# A nanobody against the helical face of UPF0102 protein CL565_03180

The surface covered by this nanobody lay mostly along helices of the bacterial UPF0102 protein CL565_03180, extending onto a strand and nearby loops. It combined aliphatic and aromatic side chains with positively charged lysines and an arginine.

Target sequence: MRKSSYRTGLLAEAFAKWFLRAKGYRILAQRYKVRGGEIDIVASRGKVLAFVEVKARASKELAAYAITEKGKKRMTTAVKTWLMKHPEEARKVIRYDAMLIKLPFFIKHLDNAWMD

Starting nanobody: QVQLVESGGGLVQPGGSLRLSCAASGITGDIINMGWYRQAPGKQRELVARSYIGGTTDYADSVKGRFTISRDNDKSTVYLQMNSLKPEDTAVYYCNINTLNVRRFRFEESWGQGTQVTVSS

Folding the sequences together gives this model.
């Protein structure tokens, strides 16, 4: 039964990219994977470089989309690798962002999603 | 709290050398990049030298071949060796560090207070 969940995830990521582009972001990478880590979307706008986690099938109650300690390590590993390969981008103001999506119409982009 | 303390500035004649130091304390993450900026009177702050995670370095064109950024092995101090100094190098020099804190899951930028370098006959 996981075809519909897989398809929802793909649609959510496509919608996320469209939304970021509409906000003026340039998409630098999508589904960036390295040993021990991954990033859903890498995007930039002006002086900002955003590493974006996309949460498909979000609900308002799932504000506890708390990224696990394992998830933090995995994302951090991929981010460090990205930055080593793209030193020109490391000059930017760097953010961890989340995008919460519940198809067909709910989308929310949270800058610095896990900061106090 | 990351705290950055610069030292090593001063007055020097053209052609002279200075070595700036930036001592960092309170670092609780991985250093993504660290470096030196400068600001001369009436000008905007500009990058002088930066070292990135993975070992790549950047230098402003105006200082290439004369300035060298380096770090202590214990990673708590960053240096800027400045040789063949010119009057146009006169500025306040600022240390800057960007860290990635896994436990706080955030990027953090810190600046020092600045140290004056004056190159004058």
């Amino acid at each position: 039964m996981r075809k519909s969940s897989y398809r929802t995830g793909l649609l959510a990521e496509a919608f996320a990219k469209w939304f970021l582009r509409a906000k003026g972001y340039r998409i630098l990478a999508q589904r960036y994977k390295v040993r021990g880590g991954e990033i859903d979307i890498v995007a930039s706008r002006g002086k900002v470089l955003a590493f974006v986690e996309v949460k498909a099938r979000a609900s308002k109650e799932l504000a506890a989309y708390a990224i696990t300690e394992k998830g933090k390590k995995r994302m951090t590993t991929a981010v460090k690798t990205w930055l080593m390969k793209h030193p020109e981008e490391a000059r930017k103001v760097i953010r961890y962002d989340a995008m919460l999506i519940k198809l067909p119409f709910f989308i929310k982009h949270l800058d610095n999603a896990w900061m106090d | 709290q990351v705290q950055l303390v610069e030292s090593g500035g001063g007055l020097v004649q053209p052609g002279g050398s200075l070595r700036l130091s930036c001592a960092a304390s309170g670092i609780t993450g991985d250093i993504i990049n660290m470096g030196w900026y400068r600001q001369a009177p009436g000008k905007q702050r500009e990058l002088v030298a930066r070292s990135y995670i993975g070992g790549t370095t950047d230098y402003a064109d105006s200082v290439k071949g004369r300035f060298t950024i380096s770090r202590d092995n214990d990673k708590s101090t960053v240096y800027l060796q400045m040789n063949s100094l010119k009057p146009e190098d006169t500025a306040v020099y600022y240390c800057n560090i960007n860290t990635l804190n896994v436990r706080r899951f955030r990027f953090e930028e810190s600046w020092g207070q600045g140290t004056q370098v004056t190159v004058s006959s």

All structures and effects were computed, not measured, with each effect read from a comparison of predicted interface scores. Residues are numbered sequentially along each chain, without an antibody numbering scheme.

In the starting model, the binder's CDR1 met target Lys80 and Leu83, while CDR2 covered the target from Leu83 to Arg91. CDR3 lay across a largely nonpolar patch that included target Met75, Val79, Tyr96 and Trp114. Each step was made on the best design so far and compared with it.

## CDR3 on the nonpolar patch

Step 1, Leu100→Thr in CDR3, had a strongly negative predicted effect. The leucine had rested against target Thr76, Lys80 and Tyr96, whereas the threonine variant could not be placed reliably. A shorter, more polar side chain probably covered this patch less well in the starting design, which was kept.

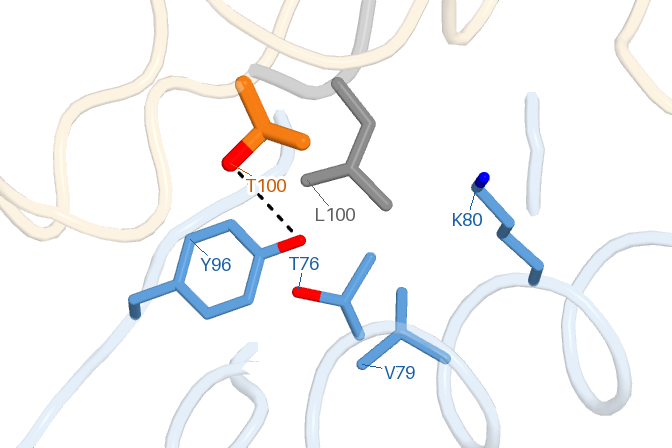
Leu100→Thr, with the old side chain in gray, the new one in orange, and target Thr76, Val79, Lys80 and Tyr96 in blue. The close-ups each come from a single predicted structure, whose polar contacts are dashed; the text follows the consensus of the predictions, so the two can differ.

Step 2 introduced Phe105→Leu + Arg106→Lys in CDR3, and predicted affinity fell. The phenylalanine had sat among target Ile67, Lys72, Met75, Tyr96 and Trp114, and the arginine against target Met115. Although hydrophobicity and charge were conserved, no dependable binding mode emerged. Either change of shape could have been responsible.

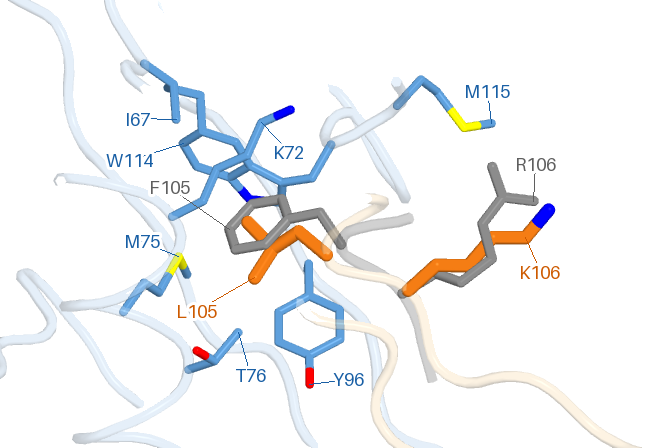
Phe105→Leu + Arg106→Lys near target Ile67, Met75, Tyr96, Trp114 and Met115.

Arg106→Val, in step 3, was inferior by the score. Arginine had lain alongside target Met115, and the valine's contacts were uncertain. The long arginine side chain may reach that methionine in a way that a short, branched one cannot.

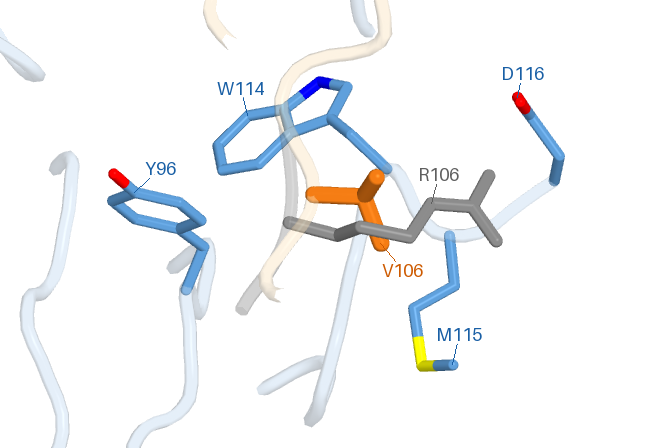
Arg106→Val beside target Tyr96, Trp114, Met115 and Asp116.

## The edge of CDR1

In step 4, Asn33→Ile in CDR1 was predicted to impair binding severely. The asparagine had only grazed target Ala90, yet the variant had no well-defined position on the target. So slight a contact did not explain the loss; an effect on the binder's own loops was one possibility.

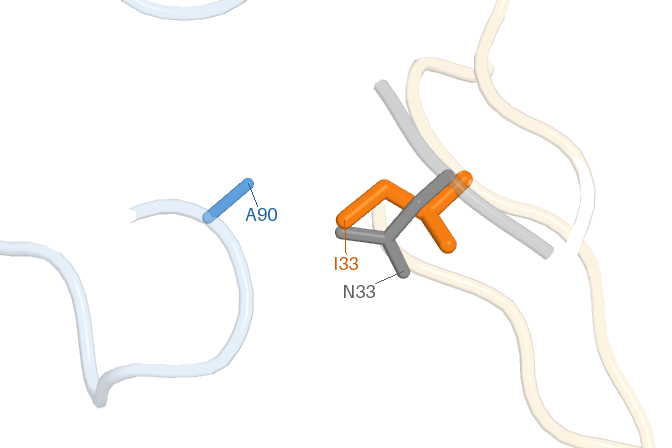
Asn33→Ile near target Ala90, with the variant overlaid on the earlier design's pose.

## The aromatic positions of CDR3

With Phe105→Ile in step 5, predicted affinity fell sharply. The ring had fitted between aliphatic groups and the aromatic side chains of target Tyr96 and Trp114, and no trustworthy arrangement was found for isoleucine. Hydrophobicity alone seemed insufficient here, suggesting that the size and flatness of the ring mattered.

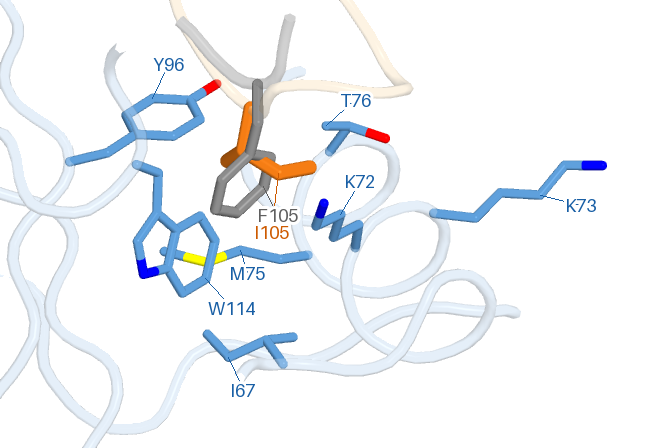
Phe105→Ile among target Ile67, Lys72, Met75, Tyr96 and Trp114.

With Phe107→Ala in step 6, predicted affinity rose sharply. This phenylalanine had contacted target Phe51, Val79, Ile94 and Tyr96, of which alanine retained only Ile94. The lost contacts did not account for a gain, but the ring may have crowded the interface and kept the rest of CDR3 from settling. The Ala107 variant became the best design so far.

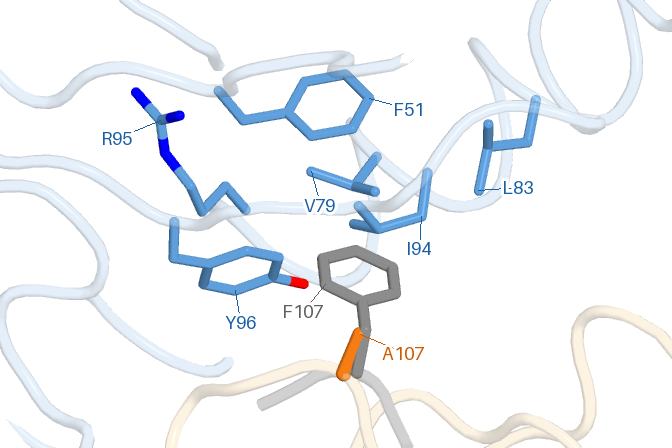
Phe107→Ala facing target Phe51, Val79, Ile94 and Tyr96.

## The salt bridges and the CDR3 core

Step 7, Asp58→Ile in CDR2, was far inferior by the score. The aspartate had lain against target Arg91 and formed a salt bridge with it, while the isoleucine variant lacked a reliable placement. A nonpolar side chain cannot pair with arginine's positive charge, which was the likely cost.

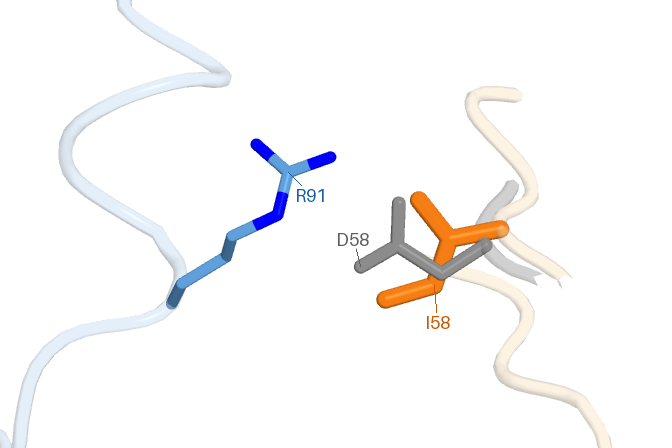
Asp58→Ile beside target Arg91, superimposed on the earlier design's pose.

Step 8 combined Leu100→Thr + Arg103→Glu in CDR3, and the predicted effect was strongly negative. Binder Leu100 had been touching target Thr76, Val79, Lys80 and Tyr96, and binder Arg103 had made a backbone hydrogen bond to target Lys72. The new contacts could not be established. Since a backbone bond need not depend on the side chain, losing the leucine may have been enough, but the glutamate's share was unknown.

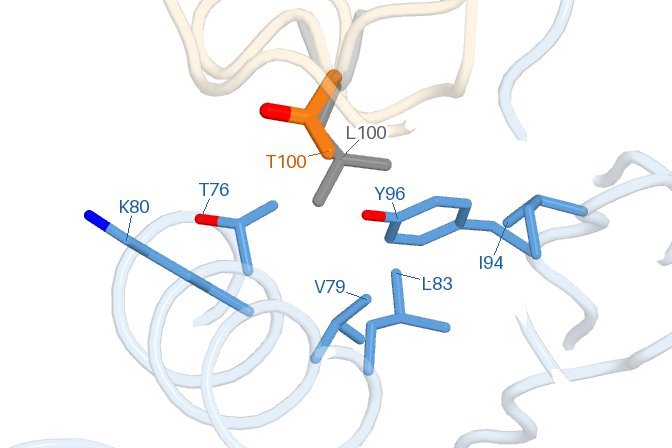
Leu100→Thr near target Thr76, Val79, Lys80 and Tyr96.

Asp30→Gln + Phe105→Ile, spanning CDR1 and CDR3 in step 9, was predicted to impair binding greatly. The pair removed both the charge that bridged to target Lys80 and the ring beside target Tyr96 and Trp114, leaving the complex poorly defined. Isoleucine had already been damaging alone in the starting design, so this said little about the glutamine.

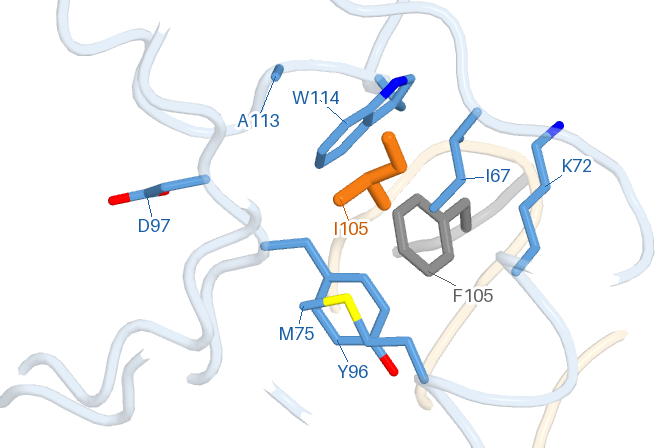
Phe105→Ile overlaid on the earlier pose, with target Ile67, Lys72, Met75, Tyr96 and Trp114.

Step 10 applied Leu100→Thr alone to the Ala107 design, and predicted affinity fell steeply. Leucine's packing between the target helix at Thr76, Val79 and Lys80 and the strand at Tyr96 gave way to an uncertain binding mode. Whatever room binder Ala107 had created, it did not make this substitution tolerable.

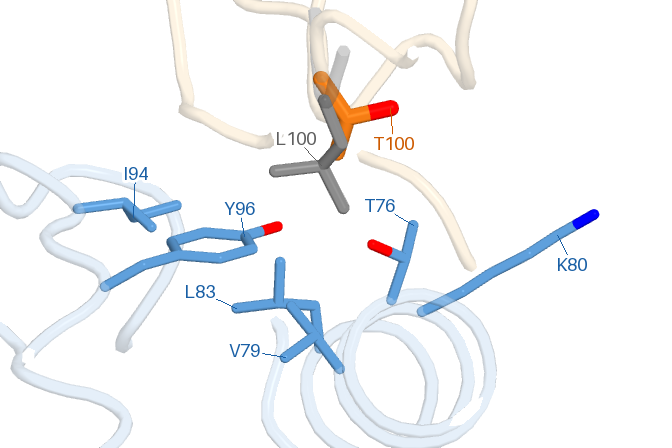
Leu100→Thr with target Thr76, Val79, Lys80, Leu83, Ile94 and Tyr96.

In step 11, Leu100→Asn + Ala107→Leu was much inferior by the score. It put a polar amide where leucine had met target Val79 and Tyr96, and added bulk where alanine had met target Ile94. Neither new side chain could be located with confidence. Lost nonpolar contact and renewed crowding were both plausible, and the step did not separate them.

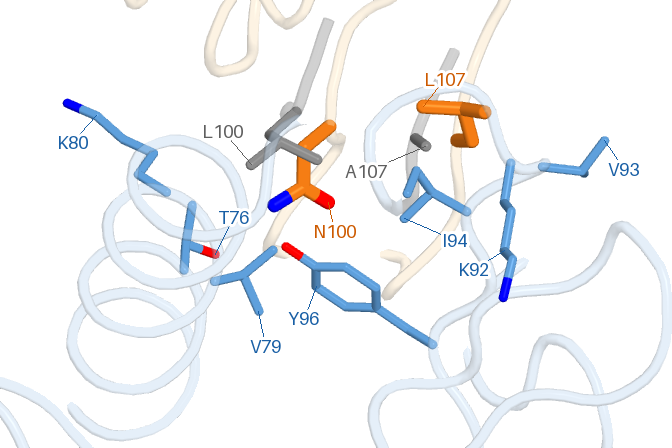
Leu100→Asn + Ala107→Leu laid over the earlier pose, near target Thr76, Val79, Ile94 and Tyr96.

The predicted effect of step 12, Phe105→Glu, was large and negative. A carboxylate replaced the ring that had nestled against target Ile67, Met75, Tyr96 and Trp114, and no convincing complex resulted. Burying a charge among these groups was probably costly, even with target Lys72 nearby.

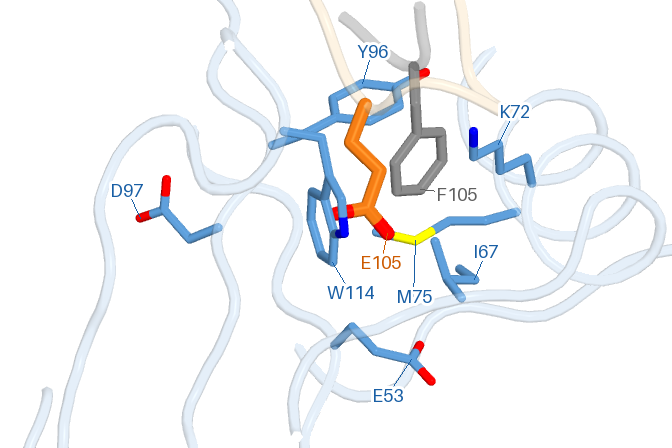
Phe105→Glu superimposed on the earlier pose, among target Glu53, Ile67, Lys72, Met75, Tyr96 and Trp114.

Step 13 paired Asp30→Ser + Phe105→Leu, and predicted affinity fell a long way. Serine lacked the charge for the salt bridge to target Lys80, and leucine lacked the aromatic face that had met target Tyr96 and Trp114. The variant's placement was unresolved, and the loss could not be assigned to either substitution. The design carrying only Phe107→Ala remained the best so far.

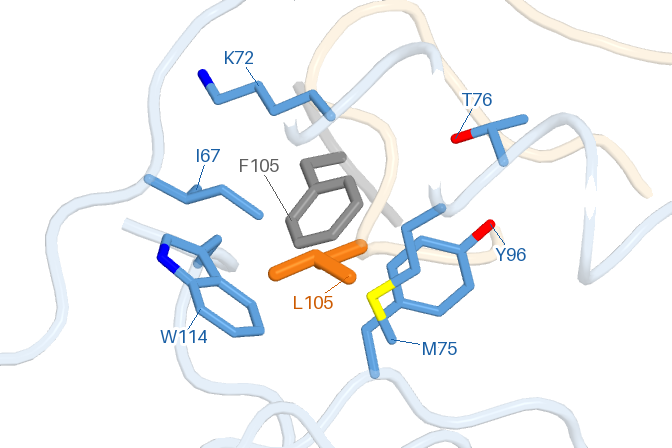
Phe105→Leu on the earlier pose, with target Ile67, Lys72, Met75, Tyr96 and Trp114.

## CDR1 and CDR3 along the helices

Step 14 paired Asn33→Trp + Leu100→Thr and was predicted to improve binding. Tryptophan, like the asparagine before it, only brushed target Ala90. Threonine made light contact with target Thr76, Val79 and Tyr96, where leucine had packed closely and also reached Lys80. These contacts did not explain the gain.

Because Leu100→Thr alone had been strongly negative on the same background in step 10, the tryptophan made the difference, perhaps by supporting the binder's loops from within. It was never tried alongside Leu100, so whether threonine helped or was merely tolerated stayed open. Both substitutions were carried forward with Ala107.

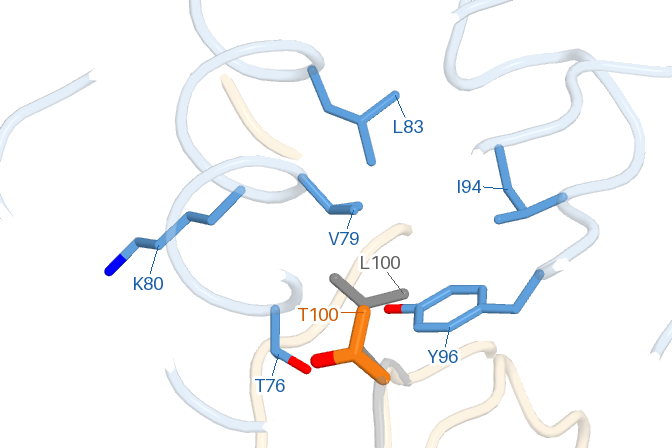
Leu100→Thr facing target Thr76, Val79, Lys80 and Tyr96.

## CDR2 and the flanks of CDR3

Tyr52→Asn in CDR2, step 15, had a strongly negative predicted effect. The tyrosine had leaned on target Ala90 and Arg91, and the asparagine variant found no clear seat. A small amide probably could not replace the broad surface that a ring offers to an alanine methyl group and an arginine side chain.

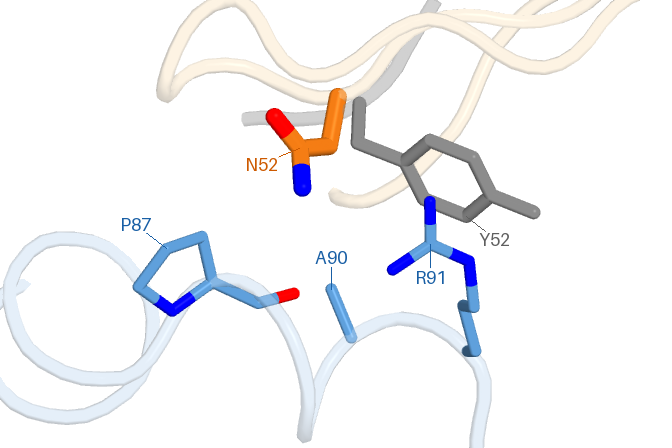
Tyr52→Asn overlaid on the earlier pose, beside target Pro87, Ala90 and Arg91.

Step 16, Val102→Ile in CDR3, left predicted affinity essentially unchanged. Both side chains rested on target Lys73 and Thr76. The extra carbon apparently fitted without adding anything useful, and the best design so far kept its valine.

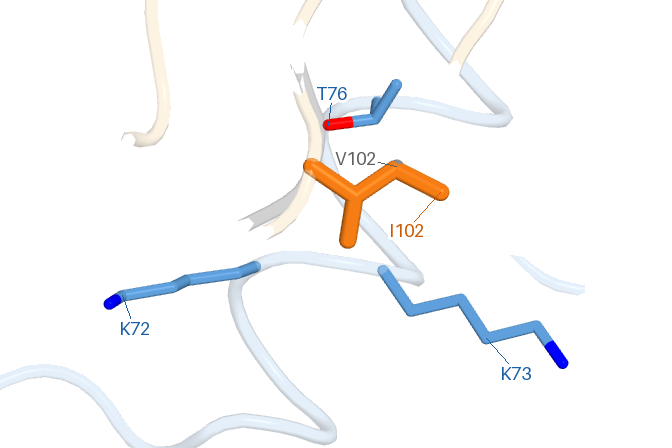
Val102→Ile next to target Lys72, Lys73 and Thr76.

In step 17, Tyr52→Lys was far inferior by the score. The ring's contacts with target Ala90 and Arg91 had no dependable counterpart in the variant. Repulsion between the lysine and target Arg91 may have contributed, but neutral asparagine had also fared badly, so loss of the ring was the simpler shared explanation.

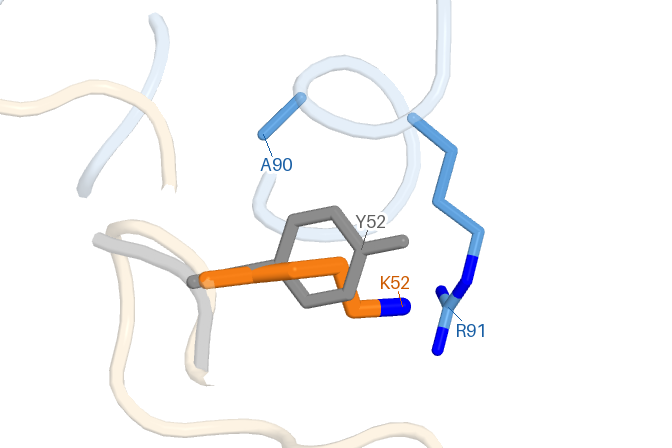
Tyr52→Lys laid over the earlier pose, with target Ala90 and Arg91.

Gly54→Val in CDR2, step 18, was predicted to impair binding severely. The glycine had made no consistent contact with the target, and the variant could not be positioned reliably, so contacts offered no explanation. Glycine permits backbone angles that valine disfavors, and the loop may have needed that freedom, or simply had no room for a side chain.

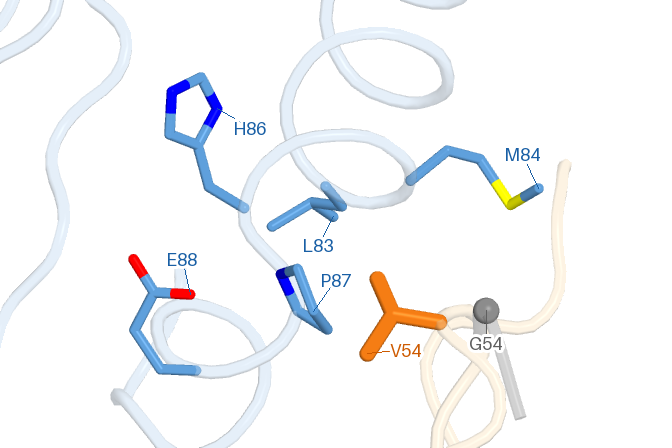
Gly54→Val superimposed on the earlier pose, near target Leu83, Met84, His86, Pro87 and Glu88.

Step 19 introduced Asp58→Lys + Arg106→Tyr across CDR2 and CDR3, and predicted affinity fell sharply. The aspartate had paired with target Arg91 and the arginine had touched target Met115; where their replacements sat was unclear. Reversing the charge opposite an arginine was a likely cause, although substitutions at each position had been unfavorable alone and both may have contributed. Neither was kept.

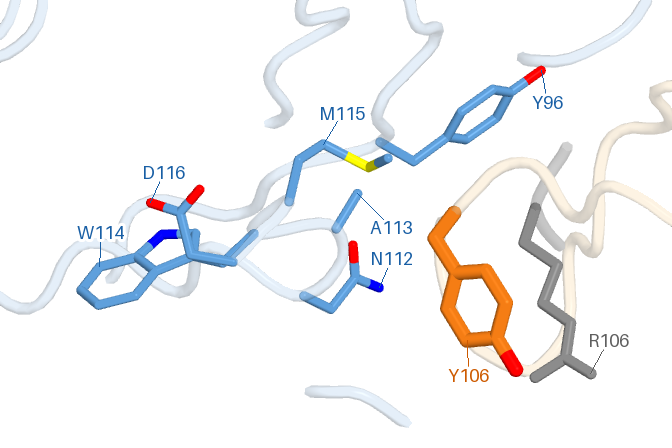
Arg106→Tyr beside target Tyr96, Trp114, Met115 and Asp116.

## The whole interface

The best design overall came from step 14 and carried Asn33→Trp + Leu100→Thr + Phe107→Ala. It was far superior to the starting nanobody by the score, and its interface was predicted with moderate confidence.

Final nanobody: QVQLVESGGGLVQPGGSLRLSCAASGITGDIIWMGWYRQAPGKQRELVARSYIGGTTDYADSVKGRFTISRDNDKSTVYLQMNSLKPEDTAVYYCNINTTNVRRFRAEESWGQGTQVTVSS

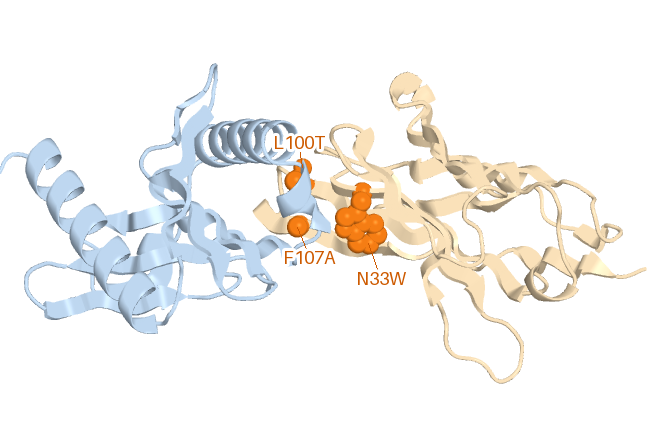
The final complex, with the target in pale blue, the binder in pale orange and the side chains that differ from the start as orange spheres.

The predictions favored a binder with two aromatic anchors: Phe105 among target Ile67, Lys72, Met75, Tyr96 and Trp114, and Tyr52 against target Ala90 and Arg91. They also favored an acidic side chain at binder position 58, opposite target Arg91, and the long Arg106 beside target Met115. Binder Asp30 kept its salt bridge to target Lys80, though its contribution was never isolated. Binder Ile32 and Ile53 covered target Leu83 and were not varied.

More contact was not always preferred. Alanine outperformed phenylalanine at binder position 107, and valine and isoleucine served about equally at 102. Binder position 100 favored leucine while Asn33 was present, and threonine did well there only together with Trp33.

The predictions argued against aliphatic or acidic replacements for binder Phe105, small polar or basic replacements for Tyr52, and loss of the negative charge at 58. They also disfavored the β-branched side chains tried at binder positions 33 and 54, even though the original residues there had made little or no contact with the target.